A small helical binder for this site on a DUF7673 domain-containing protein from Pseudomonadota faces a mixed surface. The target's helices and loops present leucines and aromatic rings alongside an arginine and exposed backbone groups. The problem is to cover the nonpolar parts closely without leaving polar groups cut off from water and unpaired.

Target sequence: MNVVQIPRRAGTSGINDGQRAALERLITIAKGGSGQCERVADFLLAWWNGADCGRFDLTSLWGLEPHIAGDIVTVFGLISQLCSYPDRLGYEADFKDIIRVWRPHLAG

Starting binder, 64 residues: MSRREREILRDVRAFKRRIRRKIRGLPEGSPVRYFYEAQARTPDEDLVRLGARLPILVEFFRAV

Predicted starting complex, target first:
């Protein structure tokens, strides 16, 4: 499937507006520099490429503010439904930015 | 373990049974399989404590 056929932030990729909003909030958080931001990045990057970017264990939610943890659960539900990668949803550039922050050895 | 936590434990056990079945039908390296494998390895007690703190997570366990 061509990534170009799924516009970034479109409401038609099989995700609802609430799921998209949760994902976009998490992407913004993941670009920050705090420990909560790192935990969010761990989640998103495990979806992108768990083999190279690491794994995400739900126990990592323990230290997060509830609204952030809730957004992660929402996006986990989305991942479970779609079986798609973030680049097919139009977020490739955002995820590359997250890699530059938290996995710089993989940035290229 | 509290009554609420015992109820969540039943949800965790059902969730783990369902994801273990789903894992067998998913290709290696798929993103969903990778996420489910991590949760299947997580101790039940940890998922119960998380569910007690995060009701949305219990709803997710039931929905899978």
């Amino acid at each position: 499937m061509n990534v170009v056929q799924i516009p970034r932030r479109a409401g038609t990729s099989g995700i609802n507006d609430g799921q998209r909003a949760a994902l976009e909030r998490l992407i913004t958080i993941a670009k920050g520099g705090s420990g909560q931001c790192e935990r969010v990045a761990d989640f998103l990057l495990a979806w992108w490429n768990g083999a190279d970017c690491g794994r995400f264990d739900l126990t990592s939610l323990w230290g997060l503010e509830p609204h952030i943890a809730g957004d992660i659960v929402t996006v986990f539900g989305l991942i479970s439904q779609l079986c798609s990668y973030p680049d097919r949803l139009g977020y490739e550039a955002d995820f590359k930015d997250i890699i530059r922050v938290w996995r710089p050895h993989l940035a290229g | 373990m509290s009554r609420r936590e015992r109820e969540i434990l039943r949800d965790v056990r059902a969730f783990k049974r369902r994801i273990r079945r789903k894992i067998r039908g998913l290709p290696e390296g798929s993103p969903v399989r990778y996420f489910y494998e991590a949760q299947a390895r997580t101790p039940d007690e940890d998922l119960v404590r998380l569910g007690a703190r995060l009701p949305i997570l219990v709803e997710f366990f039931r929905a899978v």

All structures here are computed, and every effect on binding is a judgment drawn from a predicted interface, not from a measurement. Each trial makes one change to the binder and is compared with the baseline, the best design up to that point.

## Trial 1: P31L

Pro31, in the binder's second helix, lies against target Tyr85. With leucine in its place, predicted affinity is essentially unchanged, and the baseline stands. Leu31 touches target Ala46, Trp47 and Phe76 instead, while binder Leu47 and Leu50 lose contact with target Leu58 and Thr59, respectively. The gains and losses may cancel.

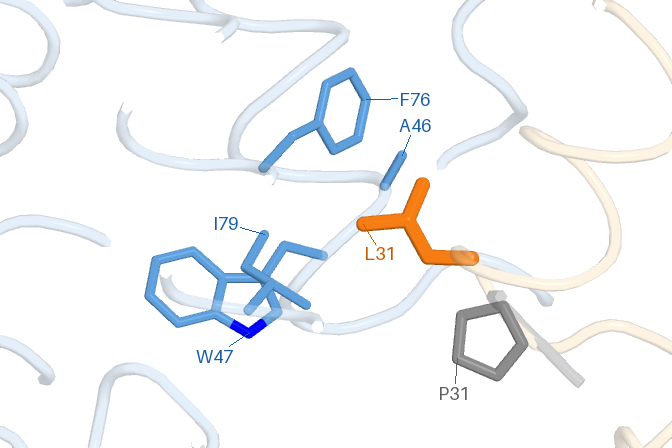
P31L near target Ala46, Trp47, Phe76 and Ile79, with the old binder laid onto the new pose, the old side chain gray, the new one orange and target residues blue. Here and below, any dashes link polar atoms that lie close in one sampled model; the text goes by what most predictions agree on, which may be fewer bonds.

## Trial 2: Y34E

Further along that helix, Tyr34 rests on target Gly50 and Arg55. Glutamate here leaves predicted binding about the same and is not kept. Glu34 forms a salt bridge with the arginine, but water competes for both charges, so the pair may be worth no more than the ring's packing.

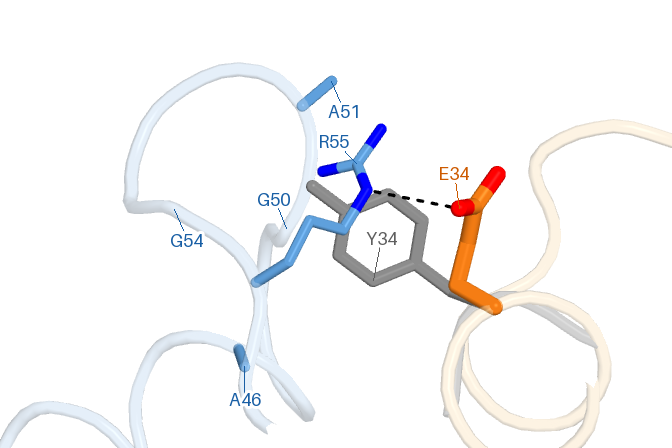
Y34E with target Ala46, Gly50, Ala51, Gly54 and Arg55.

## Trial 3: R49M

Arg49, in the binder's third helix, leans on target Trp62. The calculation has no clear preference for methionine, so arginine stays. Met49 touches the same ring, which suggests that this contact does not need a positive charge.

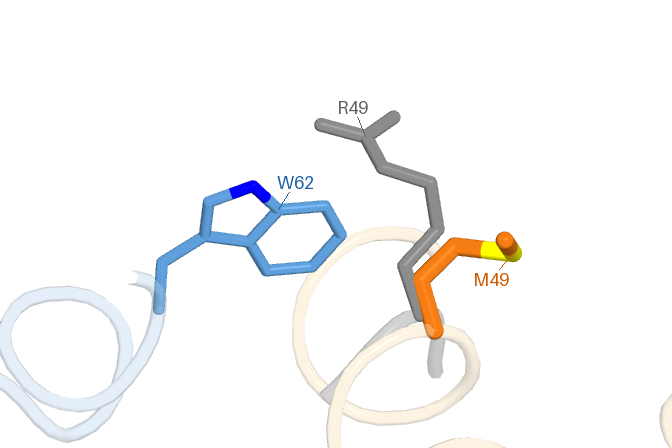
R49M beside target Trp62.

## Trial 4: L47Y

Leu47, also in the third helix, meets target Leu58. The tyrosine variant is neither a better nor a poorer predicted binder and is set aside. Tyr47 keeps the contact, and binder Pro31 and Val32 gain others, but binder Arg53 loses hydrogen bonds to the backbone of target Leu61 and Leu64. The larger ring seems to redistribute contacts without net benefit.

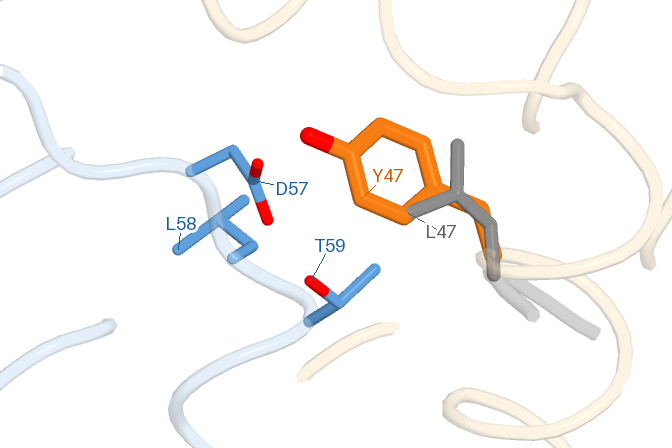
L47Y with target Asp57, Leu58 and Thr59.

## Trial 5: F35W

In the binder's second helix, Phe35 contacts target Ala46 and Phe76. Enlarging it to tryptophan has little effect on predicted affinity, and the baseline is retained. Trp35 still touches Phe76 and exchanges Ala46 for target Leu58. There appears to be room for the larger ring, but no reward for it.

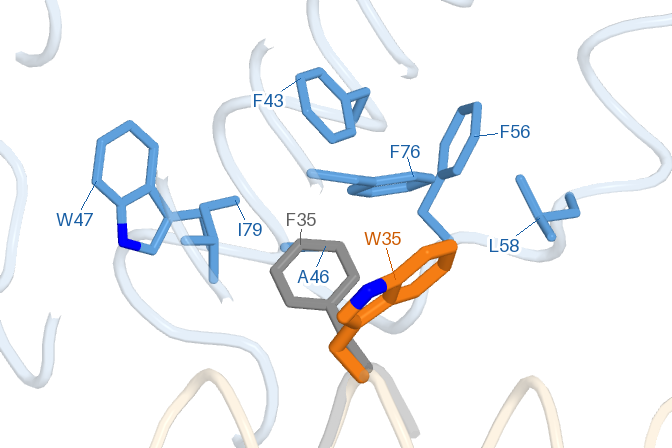
F35W among target Phe43, Ala46, Trp47, Phe56, Leu58, Phe76 and Ile79.

## Trial 6: Q39F

One helical turn later, Gln39 hydrogen-bonds to the backbone of target Phe56 and Leu58 and also packs against Leu58. With phenylalanine, predicted affinity rises sharply, and Q39F enters the baseline.

Phe39 cannot make those hydrogen bonds, but it touches both Leu58 and target Phe76. Binder Leu47 and Leu50 no longer contact Leu58, and Leu50 also leaves target Thr59. A likely explanation is that the ring fits well between the target's nonpolar side chains. Burying such surface can outweigh hydrogen bonds that largely replace bonds to water.

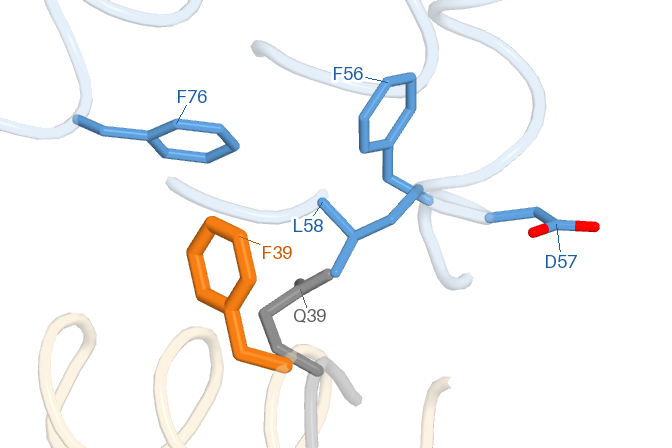
Q39F with target Phe56, Asp57, Leu58 and Phe76.

## Trial 7: L50K

Leu50, in the binder's third helix, sits against target Leu61 and Trp62. Lysine is strongly disfavored by the calculation and is discarded. The variant has no reliable modelled pose, so its contacts cannot be described. Plausibly, a charged amine is too costly to bury against these nonpolar residues.

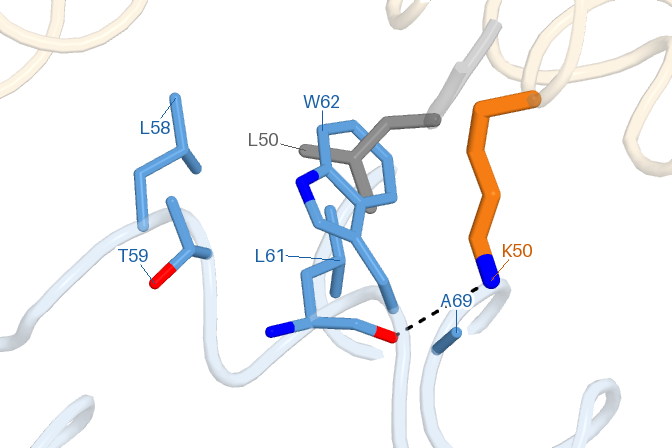
L50K with target Leu58, Thr59, Leu61, Trp62 and Ala69.

## Trial 8: F39L

Binder Phe39 spans target Leu58 and Phe76. Substituting leucine gives a much poorer predicted binder, so phenylalanine remains. Leu39 touches Leu58 but not Phe76, and the backbone hydrogen bond from binder Gly29 to target Tyr85 is also lost. Being nonpolar is apparently not enough here: the side chain probably needs the ring's reach and shape.

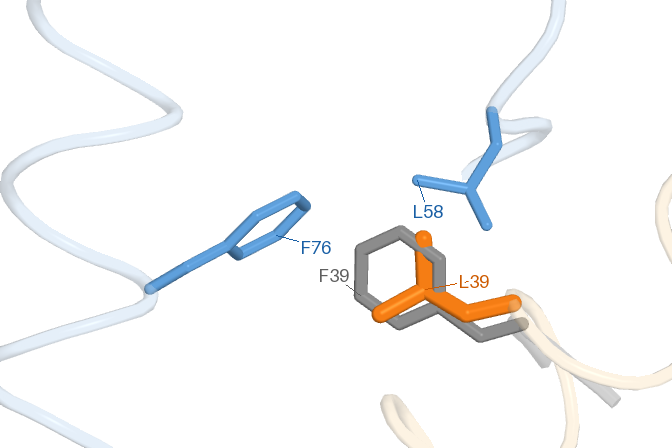
F39L with target Leu58 and Phe76.

## Trial 9: F35V

In the current baseline, binder Phe35 contacts target Phe43, Ala46, Trp47, Phe76 and Ile79. Shrinking it to valine hardly moves predicted affinity, and the change is not adopted. Val35 retains only Phe76 and Ile79, which suggests that the ring's other contacts add little. Compared with its neighbor at 39, this position seems forgiving of size.

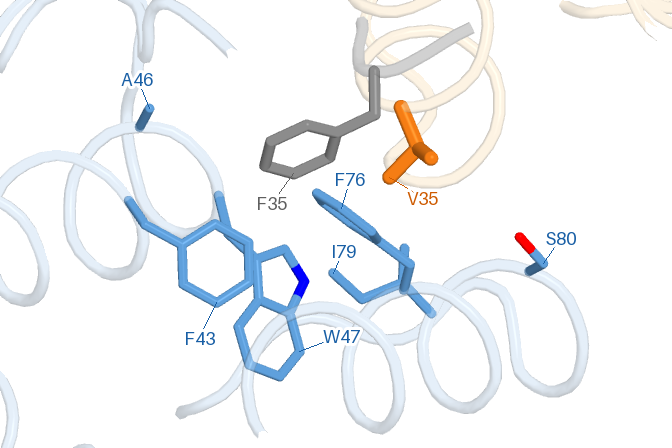
F35V among target Phe43, Ala46, Trp47, Phe76, Ile79 and Ser80.

## Trial 10: L50A

This change trims binder Leu50, which touches target Leu61 and Trp62, to a methyl group. Predicted affinity falls, and leucine is kept. Ala50 still meets Trp62 but no longer reaches Leu61. Taken with the larger penalty for lysine, this suggests that the site needs both nonpolar character and enough bulk to fill it.

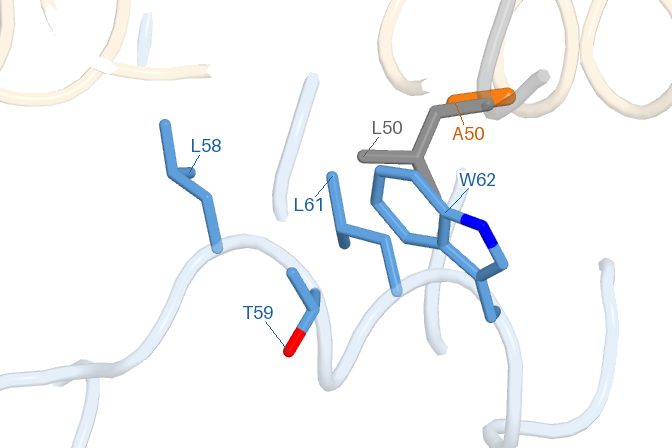
L50A with target Leu58, Thr59, Leu61 and Trp62.

## Trial 11: R53H

Arg53, in the binder's third helix, lies on target Trp62 and hydrogen-bonds to the backbone of target Leu61, Trp62 and Leu64. Histidine is computed to be roughly neutral, leaving the baseline as it is. His53 keeps the packing on Trp62 without the hydrogen bonds. They may contribute little once the costs of desolvating and ordering an arginine are paid.

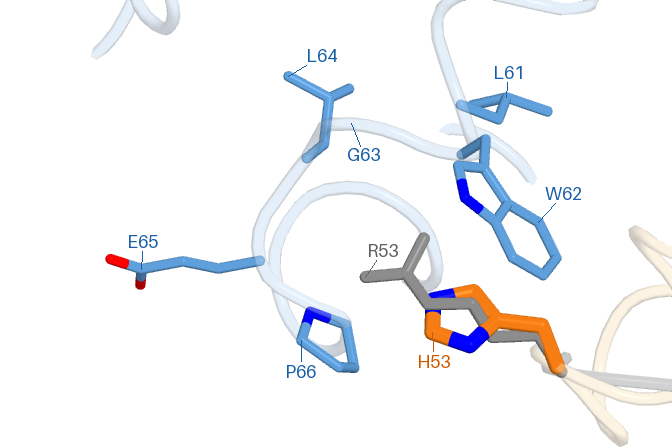
R53H along target Leu61, Trp62, Gly63, Leu64, Glu65 and Pro66.

## Trial 12: P31M

Binder Pro31 now contacts target Trp47 as well as Tyr85. Methionine is computed to be unfavorable and is dropped. Met31 touches target Ala46, Trp47 and Ile79 but leaves Tyr85, as does binder Gly29. Leucine also left Tyr85, without penalty on the earlier baseline, so these contacts alone do not explain the decline.

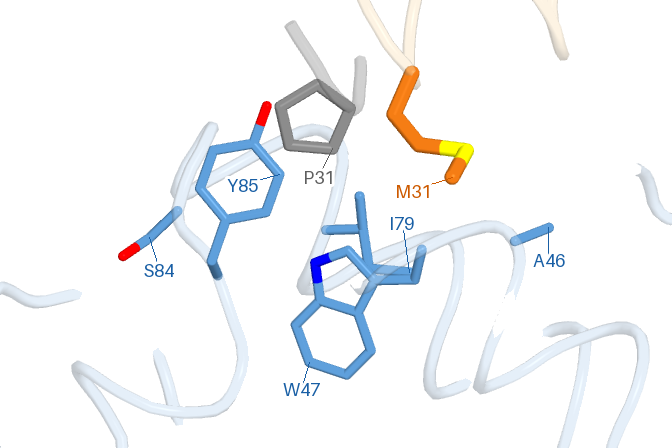
P31M with target Ala46, Trp47, Ile79, Ser84 and Tyr85.

## Trial 13: L54Q

Leu54, in the loop after the binder's third helix, covers target Pro66 and Ala69. With glutamine, predicted affinity is far lower, and the baseline holds. Gln54 touches only Ala69, and binder Arg53 loses its hydrogen bond to target Leu64. The likelier cause is the lost nonpolar cover, since proline and alanine side chains offer an amide no hydrogen-bonding partner.

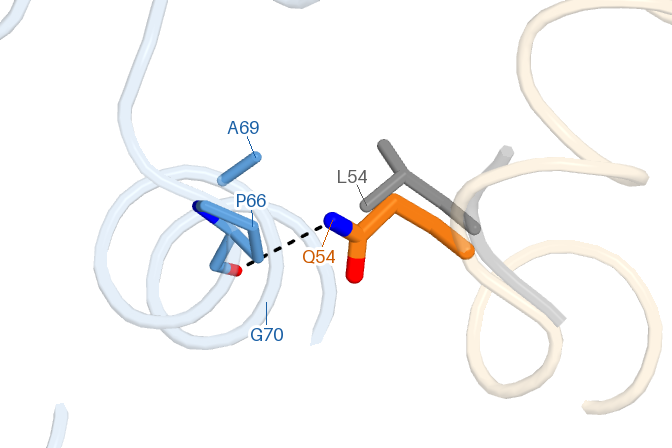
L54Q with target Pro66, Ala69 and Gly70.

## Trial 14: R49N

Binder Arg49 only grazes target Trp62 in this baseline. Asparagine makes no appreciable difference to predicted binding and is not carried forward. Asn49 packs against the tryptophan. With charged, nonpolar and small polar residues all tolerated, position 49 probably lies at the rim of the interface.

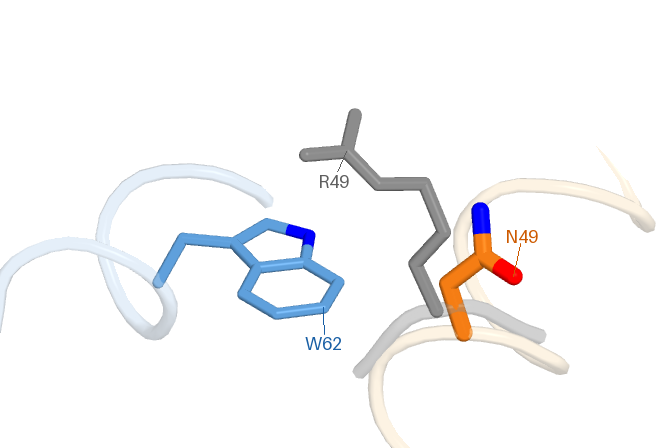
R49N beside target Trp62.

## Trial 15: Y34E

Glutamate is tried again at binder position 34, now with Phe39 present and Tyr34 touching only target Gly50. This variant is a better predicted binder and becomes the baseline.

Glu34 makes no persistent contact with the target. Elsewhere, binder Arg49 settles on target Trp62, and binder Gly29 loses its hydrogen bond to target Tyr85. The contacts do not account for the gain, and no salt bridge can be credited. The contrast with trial 2 shows that a change's computed effect can depend on the rest of the binder.

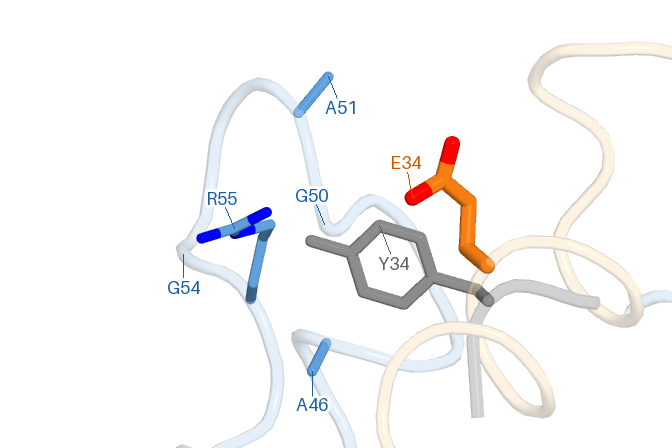
Y34E with target Ala46, Gly50, Ala51, Gly54 and Arg55.

## Trial 16: F39W

Binder Phe39, still against target Leu58 and Phe76, is enlarged to tryptophan. Predicted affinity falls steeply, so the baseline keeps phenylalanine. Trp39 touches the same residues, and binder Glu34 even gains a salt bridge to target Arg55. The list of contacts does not explain the loss, but the bulkier indole may fit poorly in a space that leucine underfills.

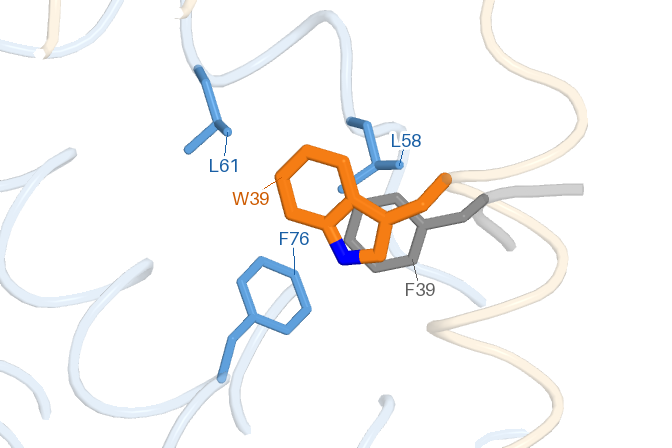
F39W with target Leu58, Leu61 and Phe76.

## Trial 17: R53M

Binder Arg53 retains its packing on target Trp62 and its hydrogen bonds to the backbone around it. Methionine gives about the same predicted affinity, and arginine stays. Like histidine, Met53 preserves only the packing, which supports the inference that these hydrogen bonds are dispensable.

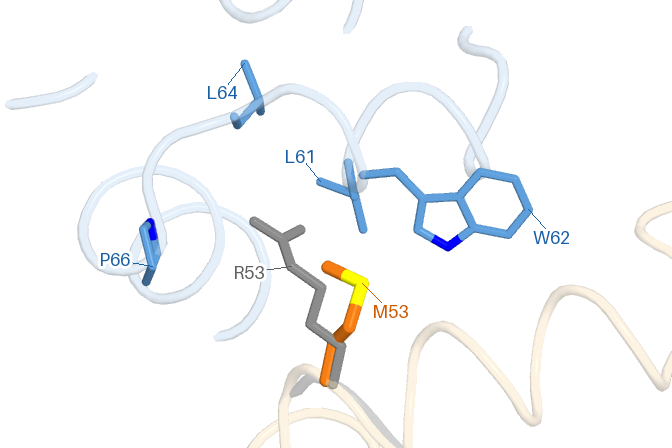
R53M with target Leu61, Trp62, Leu64 and Pro66.

## Trial 18: F35M

With Glu34 beside it, binder Phe35 contacts target Phe76 and Ile79. Methionine is favored by the calculation and joins the baseline. Met35 keeps these contacts and adds target Phe56 and Ser80, while Glu34 also comes to rest on Phe56. A flexible, unbranched chain may follow this surface better than a ring or a short branched group, although tryptophan and valine were tried on earlier baselines.

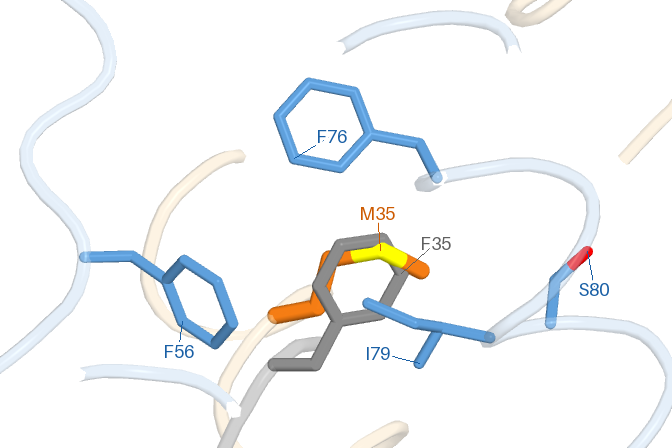
F35M with target Phe56, Phe76, Ile79 and Ser80.

## What the target asks of a binder

The best design combines Y34E/F35M/Q39F. It is a far better predicted binder than the starting design, and its interface is modelled with confidence.

Final binder: MSRREREILRDVRAFKRRIRRKIRGLPEGSPVREMYEAFARTPDEDLVRLGARLPILVEFFRAV

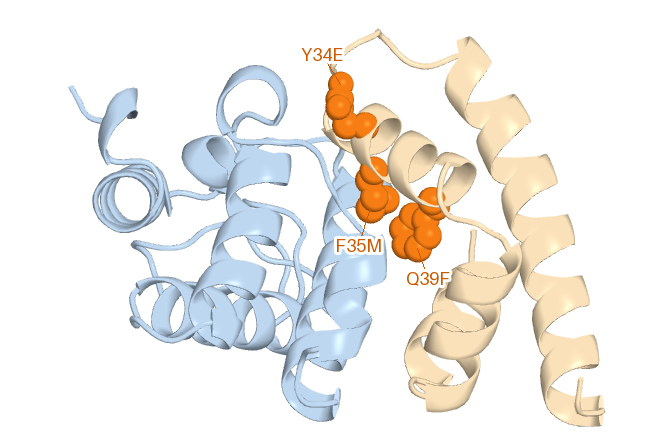
The final complex, with the target pale blue, the binder pale orange and the side chains that differ from the start shown as orange spheres.

The predictions favor well-fitted nonpolar side chains at binder positions 39, 50 and 54. Position 39 calls for phenylalanine against target Leu58 and Phe76, with glutamine, leucine and tryptophan all far behind. Leucine is preferred at 50, against target Leu61 and Trp62, and at 54, over target Pro66 and Ala69. Binder Ile56, Leu57 and Phe60 also pack around target Val73, but their importance is untested.

Binder position 35 accepts nonpolar residues of several sizes, with methionine favored in the final setting. Glutamate is favored at 34 once Phe39 is present, for reasons that remain unclear. Positions 49 and 53, beside target Trp62, tolerate varied chemistry.

The calculations argue against a charge or a very small side chain at binder position 50, a polar amide at 54, a smaller or larger residue at 39, and methionine in place of Pro31. On this surface, they reward close nonpolar fit more than the salt bridge or backbone hydrogen bonds examined here.